Engineer: The target is ribosomal silencing factor RsfS from Desulfovibrionales: MKTKEKKFKQIDTKDKVQLVAEWLDEKQASDVSAVDVQGICPIAEVVMVAGAKGVRHAQALADFVLEQLSKENIEYLGMEGYKTGDWILLDLNDIIVHIFQEDNRGFYNVEGLWSEGTRMDLNLKPQD

The starting binder is a nanobody, numbered sequentially along its chain: EVQLLESGGGLVQPGGSLRLSCAASGFTLRRNKISWVRQAPGKGPEWVSGIRGSGGNIYYADSVKGRFTISRDNSKNTLYLQMNSLRAEDTAVYYCAKISVYPGGYFTFDYRGQGTLVTVSS

This is the structural model for those sequences.
């Protein structure tokens, strides 16, 4: 029996954003944010940004997110910048995730580029 | 090897229609962000429409909304652009392109074909 290609999990963009934010937060990313960019960005619906303490931490954040996406069967299109780790981009189709070094001015330039978007409320609880 | 082969261009009168095709080989359209981009004589490239991901999310530039329809046939690995109500300002070479997204918040169009010329003229 031939089946159609395996379908990815159906998940609303807002719920996917929340999951990714929680994963980044679990691995100690700083300043996790998400901006709804529908109508101003031709390639994504949401841009997410997270800070990392160094190259190894940025790579670990990316690794964890990819592992979780795989476990949840969530569509993943690609990754750029992993080897250097200065600025890692994850393309989840409707969501673009940027992982930056905390002290990199590019971190704030990305948020500025999308300042006309609507900031999304992330339900991240502090861990005691 | 990655190839994108555009076809279906031609000369058409204002108000007419054309259907462009882009046959891809060497990669899968369904797992990528793919767009139609056009370049009019003496002008820079202009993004027209895009389709992305397995669900086929579709986007259009304001200048073509309501007139152009993008579609994708995953079984043939082929992208289409149905162009209706054509205007003189639609005259351009049309390319299909894979979108590359880079750190720094910008993206580029990765062209592989010669494009297909659309001329809208009386």
């Amino acid at each position: 029996m031939k089946t159609k290609e395996k379908k990815f999990k159906q998940i609303d963009t807002k719920d996917k954003v929340q999951l990714v934010a929680e994963w980044l937060d679990e691995k100690q990313a700083s300043d996790v944010s998400a901006v709804d960019v529908q109508g101003i960005c031709p390639i994504a619906e949401v841009v997410m940004v997270a800070g990392a303490k160094g190259v190894r931490h940025a790579q670990a954040l990316a690794d964890f997110v990819l592992e979780q996406l795989s476990k949840e069967n969530i569509e993943y299109l690609g990754m750029e910048g992993y080897k250097t780790g200065d600025w890692i981009l994850l393309d989840l189709n409707d969501i673009i995730v940027h992982i930056f070094q905390e002290d990199n001015r590019g971190f704030y330039n990305v948020e500025g580029l999308w300042s006309e978007g609507t900031r999304m409320d992330l339900n991240l609880k502090p861990q005691d | 090897e990655v190839q994108l082969l555009e076809s279906g261009g031609g000369l058409v009168q204002p108000g007419g229609s054309l259907r462009l095709s882009c046959a891809a080989s060497g990669f899968t359209l369904r797992r990528n962000k793919i767009s139609w981009v056009r370049q009019a004589p003496g002008k820079g490239p202009e993004w027209v429409s895009g389709i992305r991901g397995s669900g086929g999310n579709i986007y259009y530039a304001d200048s073509v909304k309501g007139r152009f329809t993008i579609s994708r046939d995953n079984s043939k690995n082929t992208l289409y652009l149905q162009m209706n109500s054509l205007r003189a300002e639609d005259t351009a070479v049309y390319y299909c392109a894979k979108i590359s997204v880079y750190p720094g918040g910008y993206f580029t169009f990765d062209y592989r074909g010669q494009g297909t010329l659309v001329t809208v003229s009386s």

Where do they meet?

Analyst: Around the target's loop residues P42, I43, E45, E75 and N93, and its strand residues L77, W87, L89 and D91. Every structure and outcome here is a computed prediction, untested by experiment.

Engineer: Binder R52 in CDR2 touches target I43, A44 and N93 and salt-bridges E45; V101 in CDR3 touches target I43 and L89. What happens to affinity with R52L+V101L?

Analyst: Predicted affinity holds steady, so the starting design stays. L52 retains target I43 and N93, while L101 meets I43 and D91. The salt bridge seems dispensable.

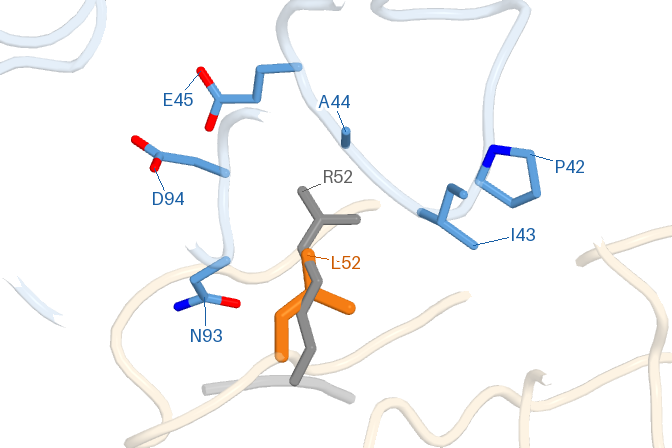
R52L, old side chain gray and new orange, with target I43, E45 and N93 in blue. These views use one predicted model apiece and draw its polar contacts as dashes; a bond that most other predictions lack is treated as absent in the text.

Engineer: Neighbouring G53 grazes target E75 and N93. Does R52D+G53N compromise binding?

Analyst: Yes, in the prediction, and no reliable pose emerges. Aspartate may be repelled by target E45, though either substitution could be responsible.

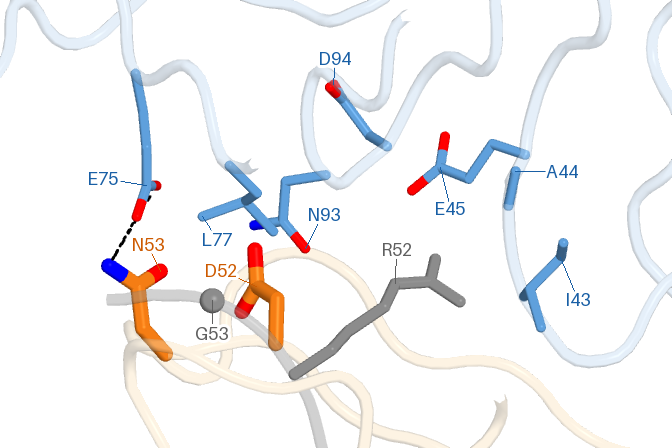
R52D+G53N near target E45, E75 and N93.

Engineer: K33 in CDR1 salt-bridges target D91 and hydrogen-bonds the I43 and N93 backbones; S54 in CDR2 hydrogen-bonds target E75. Is binding impaired by K33T+S54Y?

Analyst: Yes, modelled binding is impaired, with the placement uncertain. Threonine probably cannot reach lysine's partners, but the tyrosine may also matter.

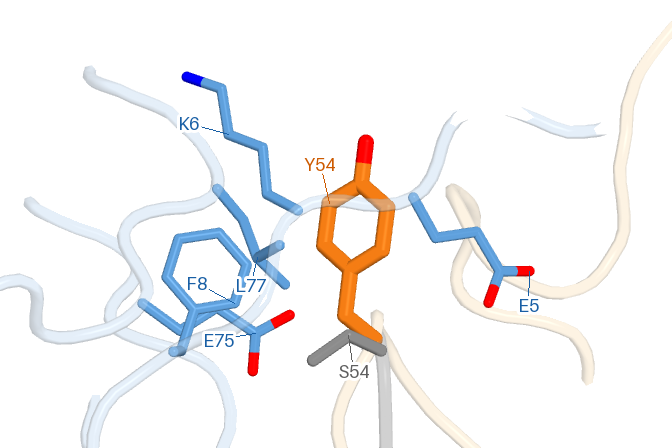
S54Y beside target F8 and E75.

Engineer: F107 in CDR3 rests against target P42 and I43. What does K33W+F107L do to affinity?

Analyst: Computed affinity falls, leaving no dependable structure. Tryptophan lacks lysine's charge and leucine offers less surface than phenylalanine; either might count.

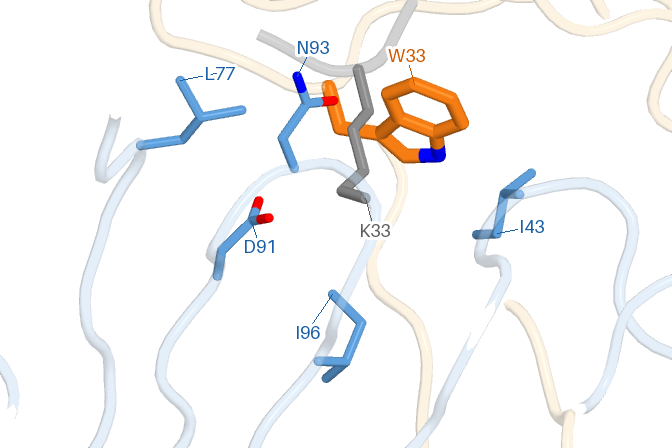
K33W among target L77, D91 and N93.

Engineer: Does S54D alone, replacing the hydroxyl bonded to target E75, compromise binding?

Analyst: It is predicted to. The pose is unresolved, but a carboxylate beside that glutamate plausibly brings repulsion.

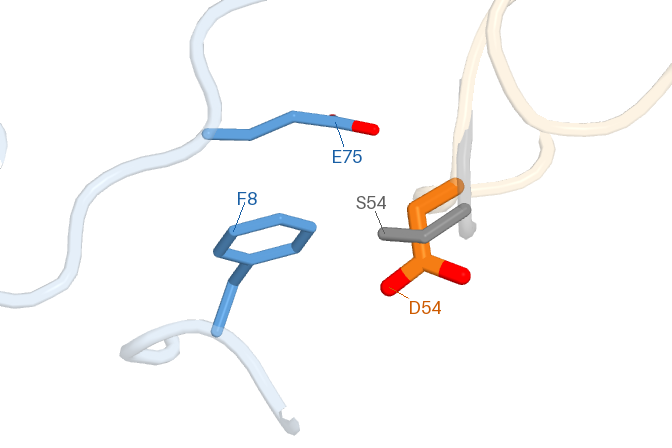
S54D with target F8 and E75.

Engineer: G55 in CDR2 has no stable contact, and V101 lies against target I43 and L89. Is binding impaired by G55Q+V101I?

Analyst: Not at all; predicted binding is enhanced, making this the best design so far. I101 keeps both partners, Q55 brushes target K9, Q10 and E75, and binder N57 switches its hydrogen bond from target E45 to N93. Isoleucine may fill the hydrophobic patch better, though its effect is not isolated.

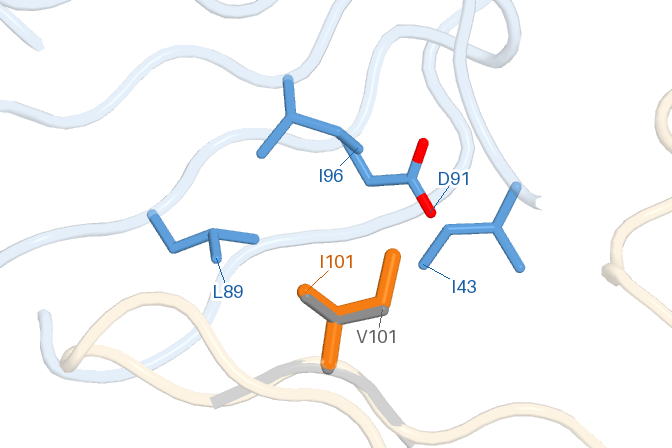
V101I beside target I43 and L89.

Engineer: Binder I34 makes no lasting contact, while R52 engages target I43, E45 and N93. How does affinity respond to I34M+R52G?

Analyst: It is expected to fall, and the binder has no clear placement. Glycine removes all side-chain packing at 52, a likely contributor.

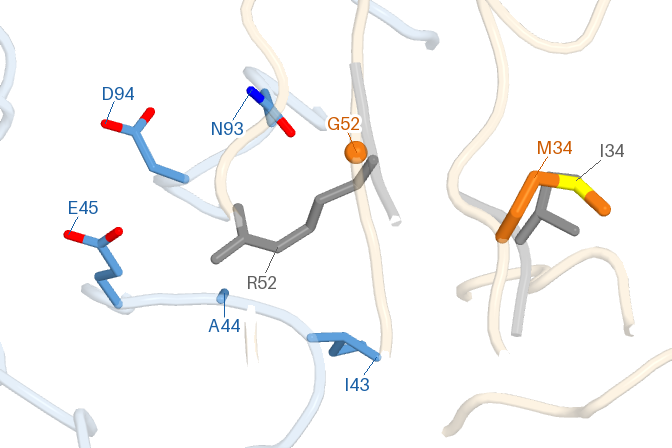
I34M+R52G with target I43, E45 and N93.

Engineer: In CDR3, Y102 skims target L89 and H98, and G105 skims target W87, H98, L113 and W114. Does Y102L+G105Y compromise binding?

Analyst: No, it is predicted to match the best design so far, which stays. L102 only grazes target L89, and Y105 target W87, so neither appears to add much.

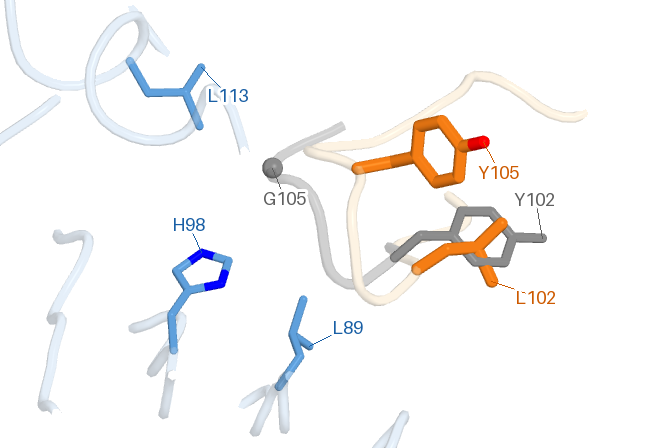
Y102L+G105Y near target L89, H98 and L113.

Engineer: Binder Q55 has only those glancing contacts, and T108 in CDR3 has no steady partner. Is binding impaired by Q55R+T108S?

Analyst: No, modelled binding is preserved, though the pair is not adopted. R55 settles against target Q10 without evident benefit, and S108 remains unengaged.

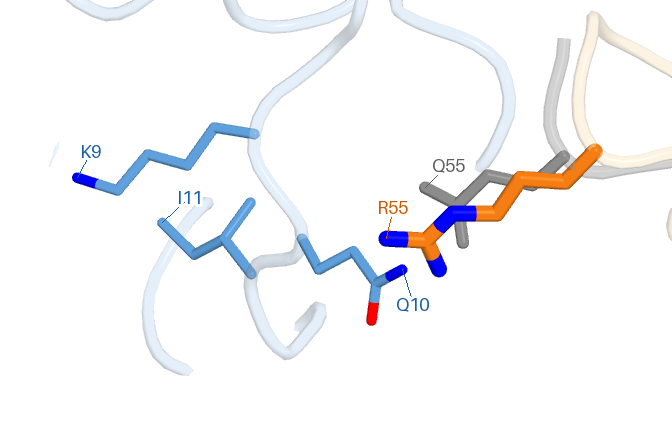
Q55R beside target K9, Q10 and I11.

Engineer: Binder S54 now touches target F8 as well as E75, while G105 still makes only faint contact. What happens to affinity with S54D+G105L?

Analyst: Predicted affinity rises, and both substitutions carry forward. L105 nestles against target H98, V110, L113 and W114. D54 keeps target F8 and its own backbone's bond to E75, but loses the side-chain bond. Since S54D alone does harm in an earlier background, leucine's hydrophobic packing probably supplies the gain.

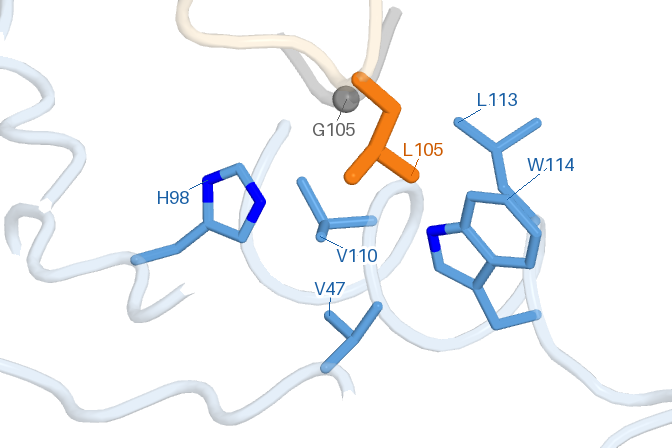
G105L with target H98, V110, L113 and W114.

Engineer: Y59 in CDR2 hydrogen-bonds and leans on target E45; binder F107 touches target I43. Does Y59M+F107V compromise binding?

Analyst: No, computed binding is about equal, and the best design so far is unchanged. M59 meets target P42 and V107 retains I43, so new packing may offset the lost bond.

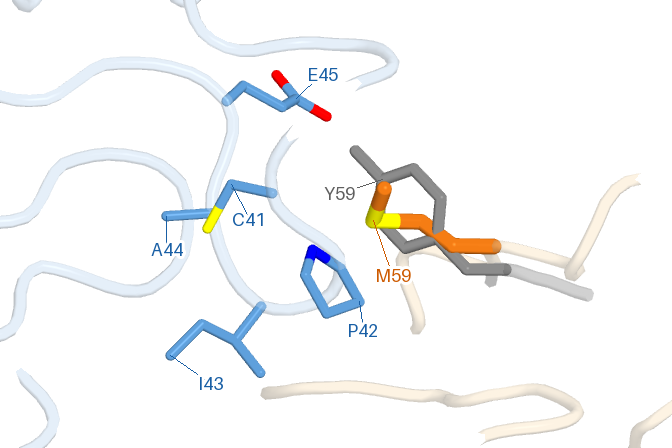
Y59M near target P42 and E45.

Engineer: R30 in CDR1 salt-bridges target E5, as binder R52 does target E45. Is binding impaired by R30S+R52E?

Analyst: Yes, severely in the prediction, with no trustworthy pose. Removing two positive charges and adding a negative one probably suits this acidic surface poorly.

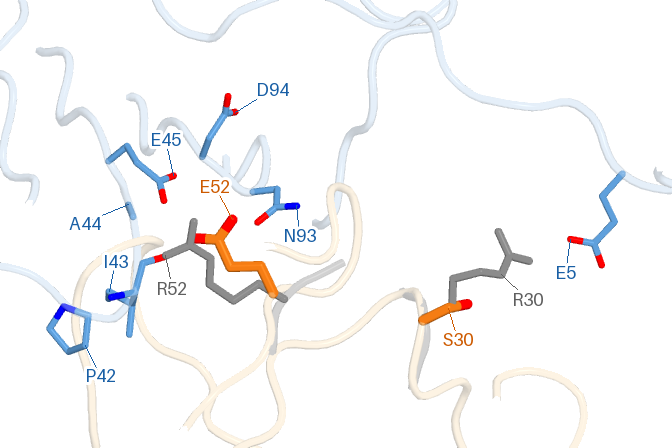
R30S+R52E overlaid on the earlier design's pose, near target E5 and E45.

Engineer: What happens to affinity when R30L alone replaces that partner of target E5?

Analyst: Modelled affinity falls sharply. L30 finds no stable contact, suggesting that the charge pairing matters in this design.

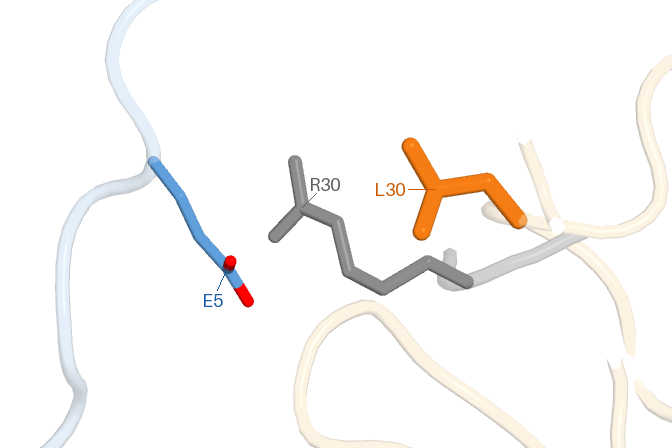
R30L with target E5.

Engineer: R31 in CDR1 now just brushes target L77, and binder Y102 target L89. Does R31M+Y102W compromise binding?

Analyst: Yes, predicted binding weakens. Both light contacts persist and binder I101 gains target I96, so the contacts do not explain this step.

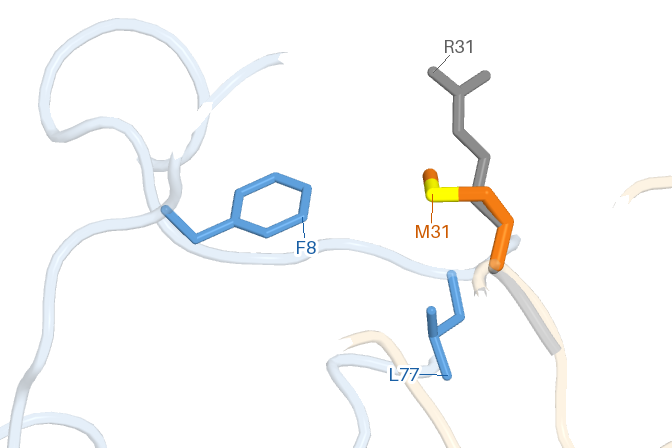
R31M near target F8 and L77.

Engineer: Binder R52 salt-bridges target E45, lies against I43, and hydrogen-bonds N93 and the I43 backbone. Is binding impaired by R52Y?

Analyst: Not at all; computed binding is enhanced, and this becomes the best design so far. Y52 covers target P42 and I43, hydrogen-bonds the P42 backbone, and keeps its own backbone's bond to N93. A ring tipped with a hydroxyl apparently more than repays the lost salt bridge.

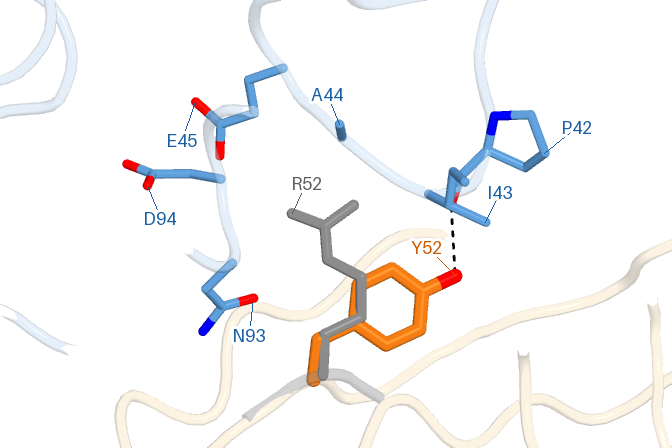
R52Y beside target P42, I43, E45 and N93.

Engineer: What does Y52S, taking that ring off target P42 and I43, do to affinity?

Analyst: Predicted affinity falls. S52 hydrogen-bonds target N93 but loses the packing, which suggests this position needs bulk.

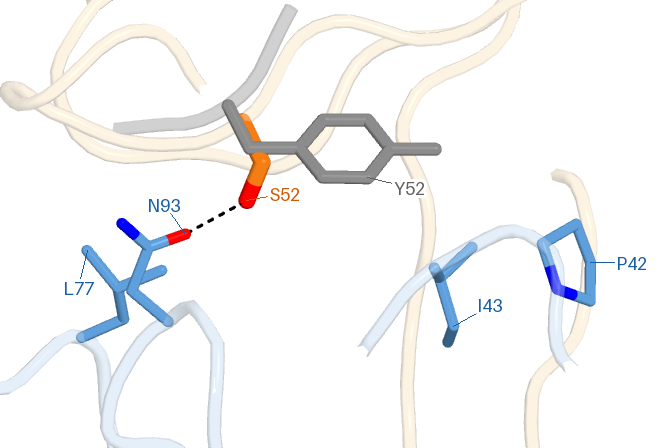
Y52S with target P42, I43 and N93.

Engineer: Binder R30 now only grazes target E5 and E75, while K33 still holds target I43, L77, D91 and N93. Does R30Q+K33I compromise binding?

Analyst: Yes, the predicted loss is large, with no credible pose. Isoleucine cannot reproduce lysine's polar network, a likely cause, though R30Q may share the blame.

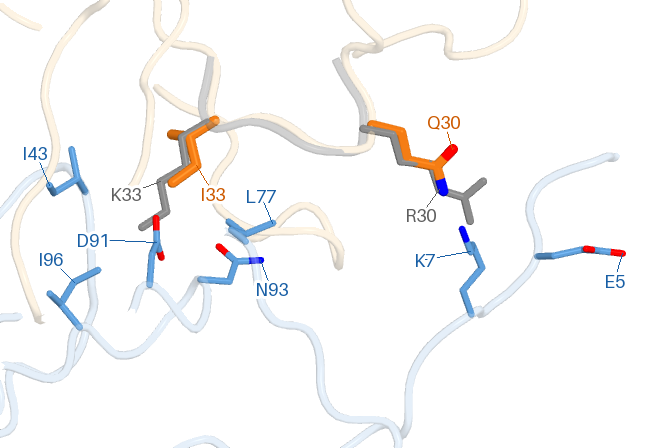
R30Q+K33I overlaid on the earlier design's pose, near target E5, D91 and N93.

Engineer: Which design is best overall?

Analyst: The one carrying R52Y+S54D+G55Q+V101I+G105L: EVQLLESGGGLVQPGGSLRLSCAASGFTLRRNKISWVRQAPGKGPEWVSGIYGDQGNIYYADSVKGRFTISRDNSKNTLYLQMNSLRAEDTAVYYCAKISIYPGLYFTFDYRGQGTLVTVSS

It is predicted to bind far better than the start, with moderate confidence in its interface.

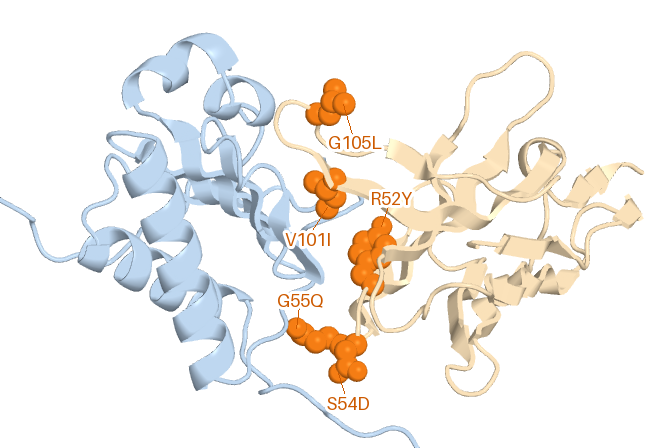
The final complex, target pale blue and binder pale orange, with side chains that differ from the start as orange spheres.

Engineer: What does this target want from a binder?

Analyst: The predictions favor hydrophobic cover for target P42 and I43, shared among binder W47, Y52, I99, I101 and F107, with I101 and P103 reaching target L89. At binder position 52, tyrosine does best. They also favor keeping K33 facing target D91, although it is never changed alone, and arginine at 30, despite its faint final contact. Leucine at 105 seems helpful, but it is not among the final model's main contacts. Binder D54 and Y59 add hydrogen bonds to target E75 and E45, the former through its backbone; positions 59 and 107 tolerate methionine and valine together.

The predictions argue against small or acidic residues at 52, introducing aspartate at 54 on its own, and stripping positive charge from CDR1.